Mutating a minibinder against Baculoviral IAP repeat-containing protein 3

A tryptophan sits on a helix of Baculoviral IAP repeat-containing protein 3 from Elysia, in a site it shares with a glycine-rich strand, several cysteines and a scattering of arginines. That site was the target for a 69-residue minibinder. Every structure and binding outcome here was computed, and nothing was measured.

The target sequence, possibly one domain of the protein: MASYESRLATFSHWPLDNIISREEVAQAGFFYTGDSDCTRCYCCGGGVRNWKREDNAWLEHARWFPCCALVQSTLSEELVDVVREMRKNNQKITTDSVNHELTRTQAKQNKDDQMDEMDTSRD

The starting binder: QLPSRYYRGFWGVIEENKERAKKENLSKEALRKYIKERLKGLTDESEEEIDEIAEEILEEVEYYLLNNQ

Here is the predicted structure of the unmutated complex.
Amino acid sequence: MASYESRLATFSHWPLDNIISREEVAQAGFFYTGDSDCTRCYCCGGGVRNWKREDNAWLEHARWFPCCALVQSTLSEELVDVVREMRKNNQKITTDSVNHELTRTQAKQNKDDQMDEMDTSRD
Amino acid sequence: QLPSRYYRGFWGVIEENKERAKKENLSKEALRKYIKERLKGLTDESEEEIDEIAEEILEEVEYYLLNNQ
Repeated sequence: MASYESRLATFSHWPLDNIISREEVAQAGFFYTGDSDCTRCYCCGGGVRNWKREDNAWLEHARWFPCCALVQSTLSEELVDVVREMRKNNQKITTDSVNHELTRTQAKQNKDDQMDEMDTSRD
Repeated sequence: QLPSRYYRGFWGVIEENKERAKKENLSKEALRKYIKERLKGLTDESEEEIDEIAEEILEEVEYYLLNNQ
């Protein structure tokens, strides 16, 4: 199941094509078990089910199984850390919300750099 | 947090241990140990959270075994 094509082949009767594509789920390292919408990562064996329309398959992989070697070797540390913090804060984890948090984190870093230069004159 | 975590992302640990328990007739303590070690390889939750998740999973596995002769 390490190859994308082998994983994709398991989705022949995937019931959620109108919710989340088999290509997205397979690309994130999952194969379909054949039962309900139950999938498993070929690398860590972690299982995800009950997929929702707004889910991002890689983000669910990182959310539930951050210690997975595939997650760690494929996603940046920053992305995995953002997902961890959002999970801890009970924030909804979607492509849009994670991108917003990444943009906010980068803007905060740039602001802090600028404020360090200006802070020498602050109040 | 418990129902969501239990329902979507840890079902695989539940199913793995249902099969293990049936085949090996394991004690409650042995199952708890396997479940905890499995969770440590998947999630970076605190030890306290892992203990809580493991107890919920163990209860689900035991319920399954009682209802599947």

Each step mutated the current lead, initially this starting binder, and was compared with it.

1. R5Q+R8W+G12D sharply reduced predicted binding, leaving no reliable pose. The binder's Arg8, in a loop, had formed salt bridges with the target's Asp55 and Glu60, which tryptophan cannot do. Binder Arg5 had only grazed target Trp64, while Gly12, in the first helix, had hydrogen-bonded through its backbone to target Arg40. Losing the salt bridges may have mattered, but the three mutations could not be separated.

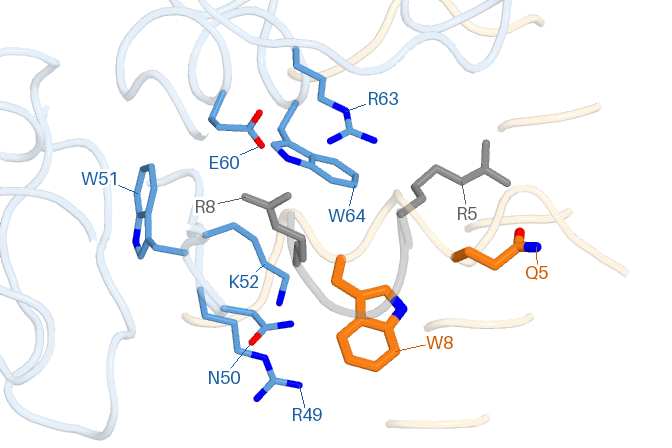
R8W and R5Q laid onto the earlier pose near target Arg49, Glu60 and Trp64, with old side chains in gray, new ones in orange and target residues in blue. Dashes in these pictures mark polar contacts in a single prediction; a bond that most other predictions lack is treated as absent in the text.

2. Y7K+R8L+L42P underperformed badly in silico, and the binder could not be placed with confidence. Leucine removed the charge at position 8, and lysine replaced a tyrosine that had brushed the target's Arg49 and Asn50. Leu42, in the binder's second helix, had rested on target Cys44 and Phe65 and shared a backbone hydrogen bond with Cys67. Proline lacks an amide hydrogen and distorts helices, so it was another plausible culprit.

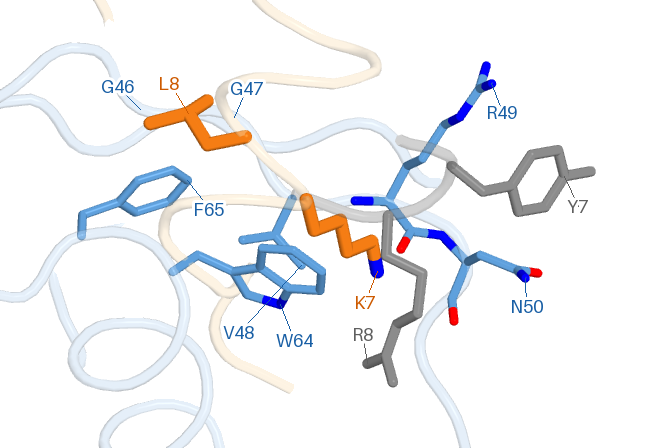
R8L and Y7K laid onto the earlier pose near target Arg49, Asn50 and Trp64.

3. W11K made predicted affinity fall steeply, with no dependable pose. From the first helix, the binder's Trp11 had covered the target's Thr33, Cys38, Arg40, Gly47, Val48 and Arg49, and hydrogen-bonded to the Gly47 backbone. A slender, positive lysine was probably a poor substitute for that broad ring between two arginines.

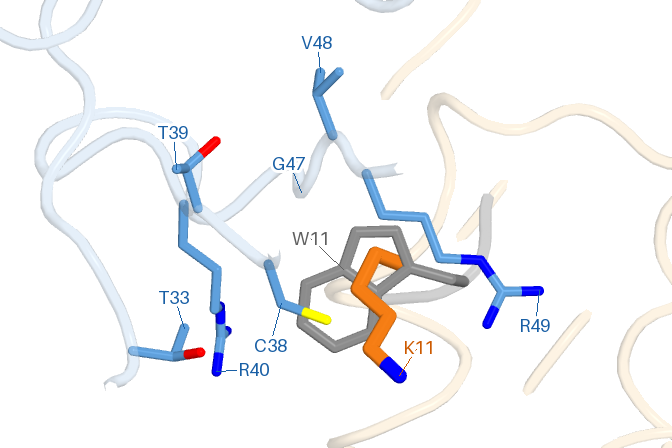
W11K beside target Thr33, Cys38, Arg40 and Arg49.

4. S4F+R38W+D44L was predicted to bind far worse, and its position on the target was uncertain. Binder Ser4 had made no steady contact, but Arg38 had hydrogen-bonded from the second helix to the backbone of target Cys44. The binder's loop residue Asp44 had formed salt bridges with target Arg84 and Arg87. Either polar loss could have contributed.

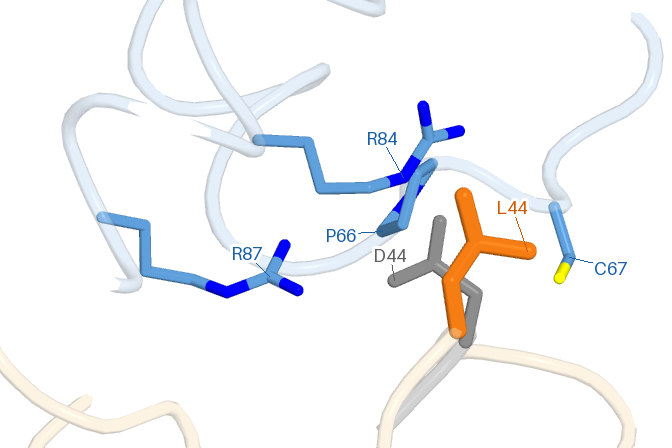
D44L laid onto the earlier pose near target Pro66, Arg84 and Arg87.

5. P3S left predicted binding essentially unchanged and was not kept. Neither proline nor serine at this loop position touched the target consistently, which probably explained the tolerance. Small gains in packing elsewhere, binder Arg8 with target Asn50 and binder Glu45 with target Arg87, made no evident difference.

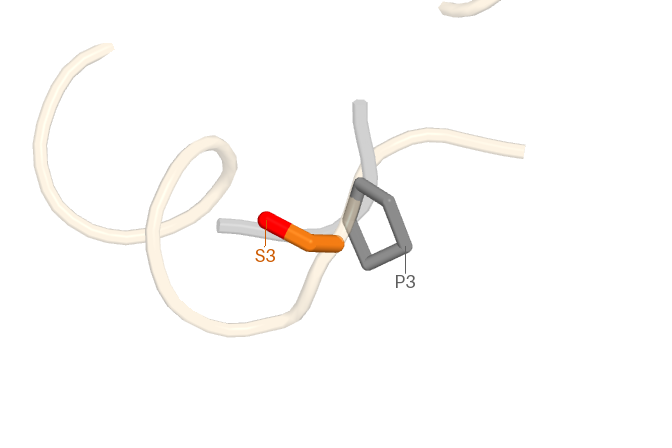
P3S, with no target residue close enough to be drawn.

6. D44E had a strongly negative predicted effect and gave no trustworthy pose. The binder's aspartate had nestled against target Pro66 and Arg84 while pairing with both Arg84 and Arg87. Glutamate kept the charge and added just one methylene, suggesting that this loop needed a particular reach or shape as well as an acid.

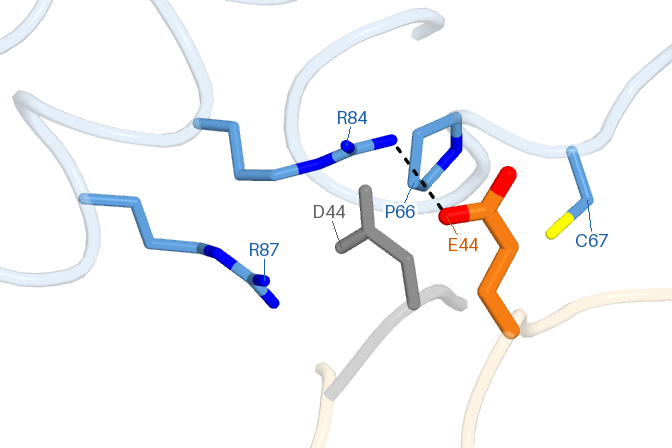
D44E beside target Pro66, Arg84 and Arg87.

7. L42I was also predicted to bind much worse, with no convincing placement. Isoleucine is as hydrophobic as leucine but branches closer to the backbone. That shape may have spoiled the fit against the target's Cys44 and Phe65, or disturbed the backbone hydrogen bond to Cys67.

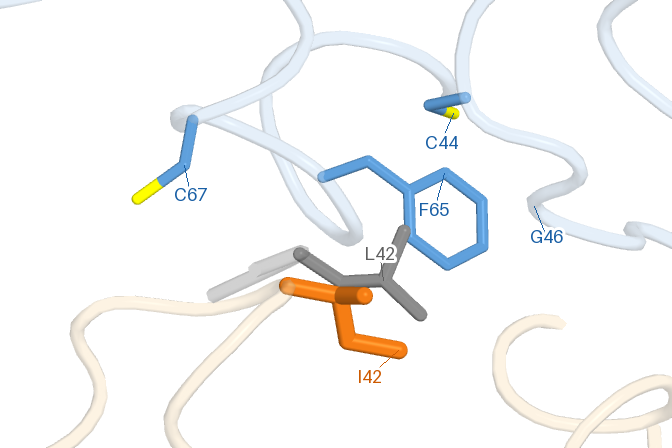
L42I beside target Cys44, Phe65 and Cys67.

8. S4E+W11K+G12F outperformed the starting binder by a wide margin in silico and became the current lead. The binder's new Phe12 lay across the target's Arg40, Gly46, Gly47 and Phe65, where glycine had offered only a backbone hydrogen bond. Lys11 kept just the contact with target Arg49, despite their like charges, and Glu4 made no steady contact. Since W11K alone had done so poorly, its partners evidently changed the picture. The likeliest reading was that Phe12 supplied a new aromatic anchor over the exposed glycine backbone, although G12F was never tested alone.

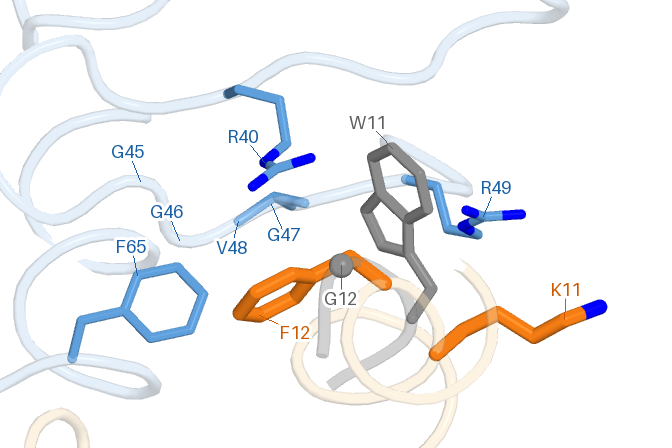
W11K and G12F beside target Arg40, Gly46, Gly47, Arg49 and Phe65.

9. E16N+R38F+G41K greatly reduced predicted binding relative to the new lead, and no clear pose emerged. The binder lost Glu16, its first-helix salt bridge partner for target Arg40, along with the Arg38 side chain that had bonded to the target backbone. Lysine also added bulk where binder Gly41 had skimmed target Cys67. The polar losses seemed likely causes, though neither was isolated.

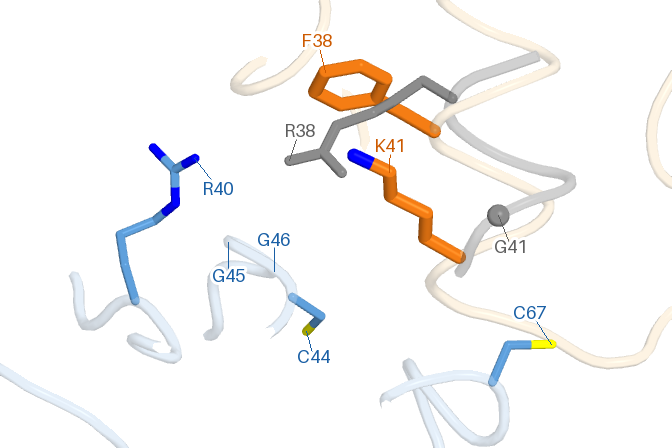
R38F and G41K laid onto the earlier pose near target Arg40, Cys44 and Cys67.

10. G9L sent predicted affinity sharply down and left the pose unresolved. The binder's Gly9, just before the first helix, had made only light contact with target Gly47, Trp64 and Phe65. There may have been no room for leucine, or the loop may have needed backbone angles that favor glycine.

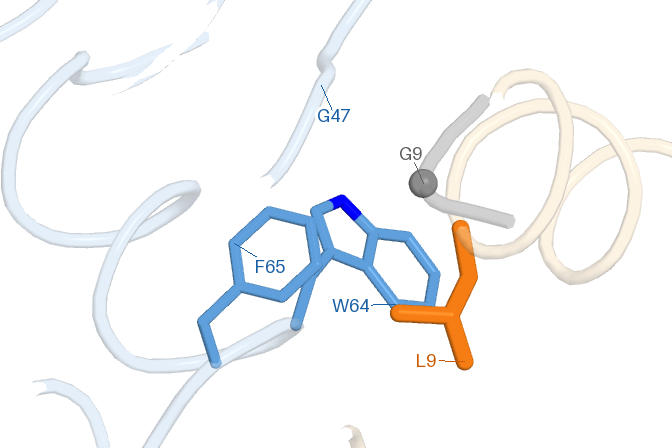
G9L beside target Gly47, Trp64 and Phe65.

11. F12G+D44E+E45D fell far short of the current lead in silico, without a credible pose. It stripped the binder's ring from target Gly46, Gly47 and Phe65, and shortened the acid that had paired with target Arg87. The result fitted an important role for Phe12 but could not establish one, because D44E had already been damaging by itself.

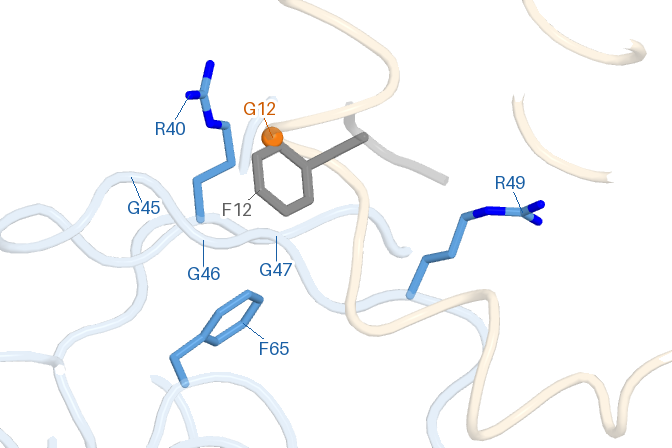
F12G beside target Arg40, Gly46, Gly47 and Phe65.

12. R5V+K40W+E45D was predicted to bind far worse, again with no secure placement. Binder Arg5 had been at the fringe of target Arg63 and Trp64, and binder Lys40 at the fringe of Cys67. Only Glu45 had made a salt bridge, to target Arg87. These modest contacts did not readily explain so large a drop.

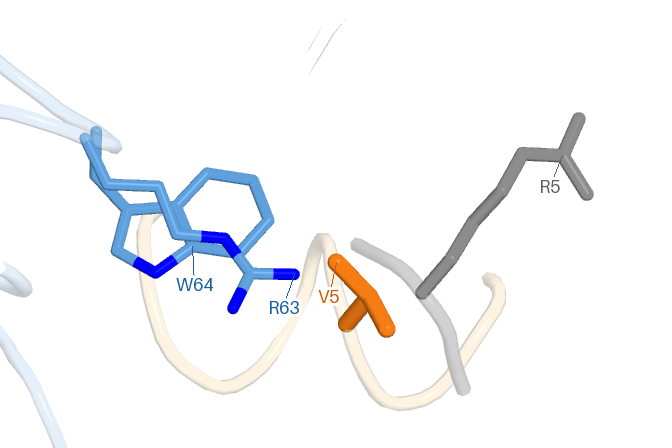
R5V beside target Arg63 and Trp64.

13. R8K+F12Y+L42I had a large negative predicted effect and yielded no reliable complex. Lysine lacks the branched guanidinium group with which binder Arg8 could engage both Asp55 and Glu60 on the target, and tyrosine added a hydroxyl to the ring lying over the target's glycines. However, L42I alone had been costly in the starting binder, so the other two could not be judged.

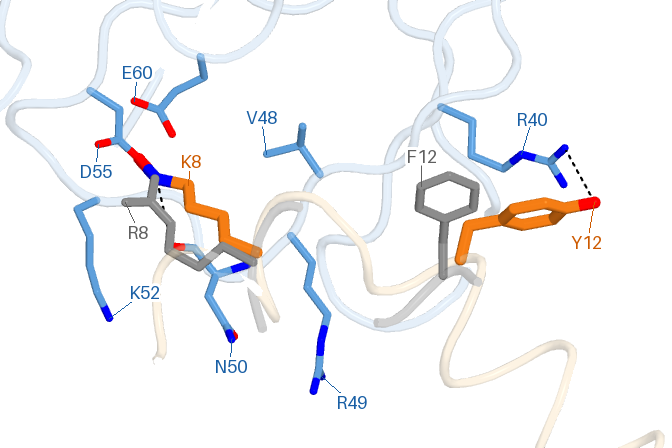
R8K and F12Y beside target Arg40, Arg49, Asp55 and Glu60.

14. R5D lowered predicted affinity drastically, although a pose was still obtained. Binder Asp5 gained a backbone hydrogen bond to target Arg63, and binder Tyr6, Phe10 and Arg38 made new contacts with target Arg87, Phe65 and Gly45, respectively. Meanwhile, binder Tyr7 left target Arg49 and Asn50, and binder Arg8 lost its backbone pairing with Arg49. The loop appeared to have shifted, perhaps trading away contacts worth more than those it gained.

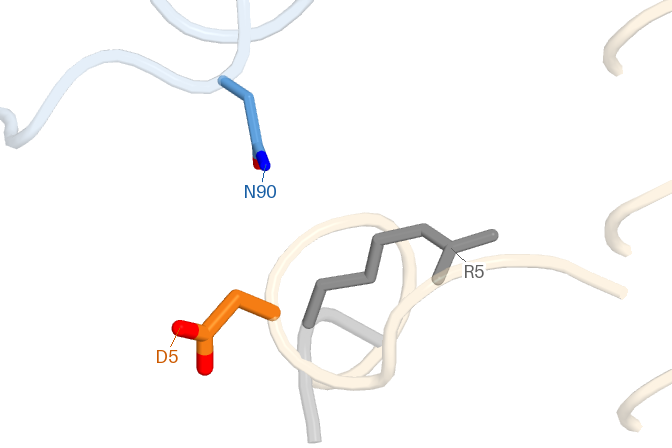
R5D with target Asn90 nearby.

15. E45R improved predicted binding and was carried forward as the current lead. The binder's Glu45 had formed a salt bridge with target Arg87, whereas the new arginine lay against that residue, positive charge beside positive charge. Binder Asp44 also lost its bridge to Arg87, keeping the one to Arg84. Arginines can stack through their flat guanidinium groups, but the contacts did not really account for the gain.

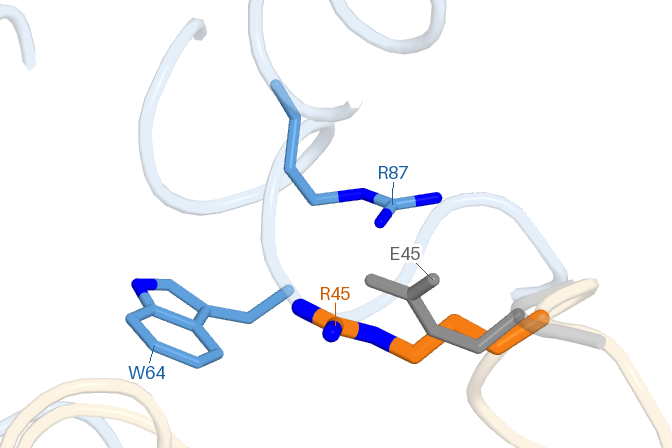
E45R beside target Trp64 and Arg87.

16. R5Y+F10Y+R38V heavily underperformed that lead in silico, and its pose was undetermined. Binder Phe10 had leaned on target Trp64, with Arg5 at that ring's edge. Valine could not replace the hydrogen bonds from binder Arg38 to the backbone of target Cys44 and Gly45. Every variant lacking Arg38 had fared poorly, though always with other mutations present.

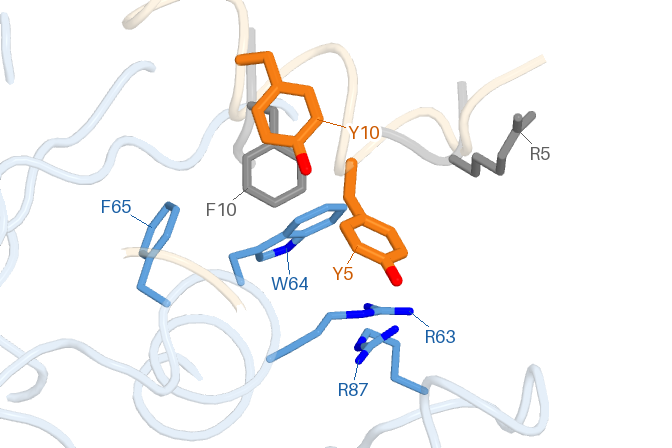
R5Y and F10Y laid onto the earlier pose near target Arg63, Trp64 and Phe65.

17. G41M made no appreciable difference to predicted binding, so the current lead stayed. Like the glycine before it, methionine in the binder's second helix only grazed target Cys67. The position apparently had room for a larger side chain but little for it to grip.

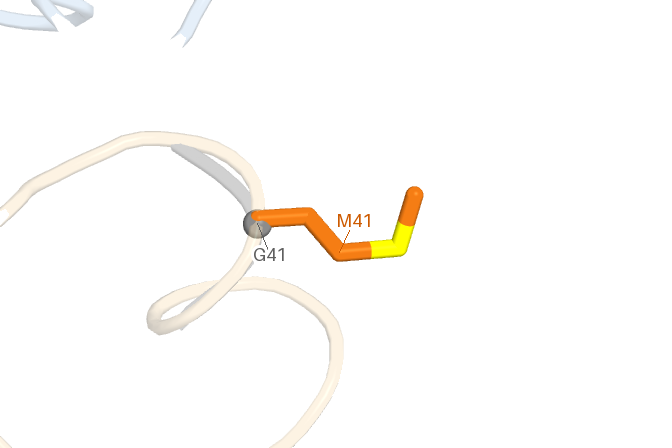
G41M, with no target residue near enough to be drawn.

The best design overall came from step 15 and carried S4E+W11K+G12F+E45R. It had a confidently modelled interface and was predicted to bind far better than the starting binder.

Its sequence: QLPERYYRGFKFVIEENKERAKKENLSKEALRKYIKERLKGLTDRSEEEIDEIAEEILEEVEYYLLNNQ

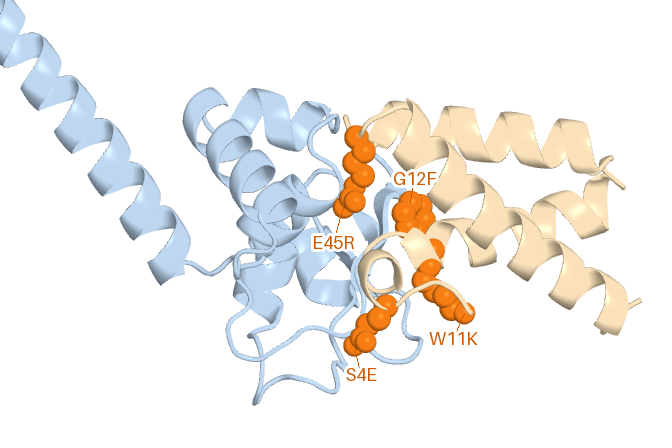
The whole final complex, with the target in pale blue, the binder in pale orange and side chains that differ from the start as orange spheres.

The predictions favored a binder with an aromatic ring over the target's glycine-rich strand, best supplied by Phe12 alongside Lys11, and with Phe10 against target Trp64. Polar contacts surrounded this patch: binder Arg8 with target Asp55, Glu60 and the Arg49 backbone, binder Glu16 with target Arg40, and binder Arg38 with the backbone of target Cys44 and Gly45. These were features of the best model, and their individual contributions were not isolated.

Single mutations gave firmer guidance. The predictions favored glycine at binder position 9, leucine at 42 against target Phe65, a short acid at 44 facing target Arg84, and arginine over glutamate at 45, while tolerating serine at 3 and methionine at 41. They argued against aspartate at 5, removing Trp11 without another ring nearby, and assuming that swaps as mild as L42I or D44E would be harmless.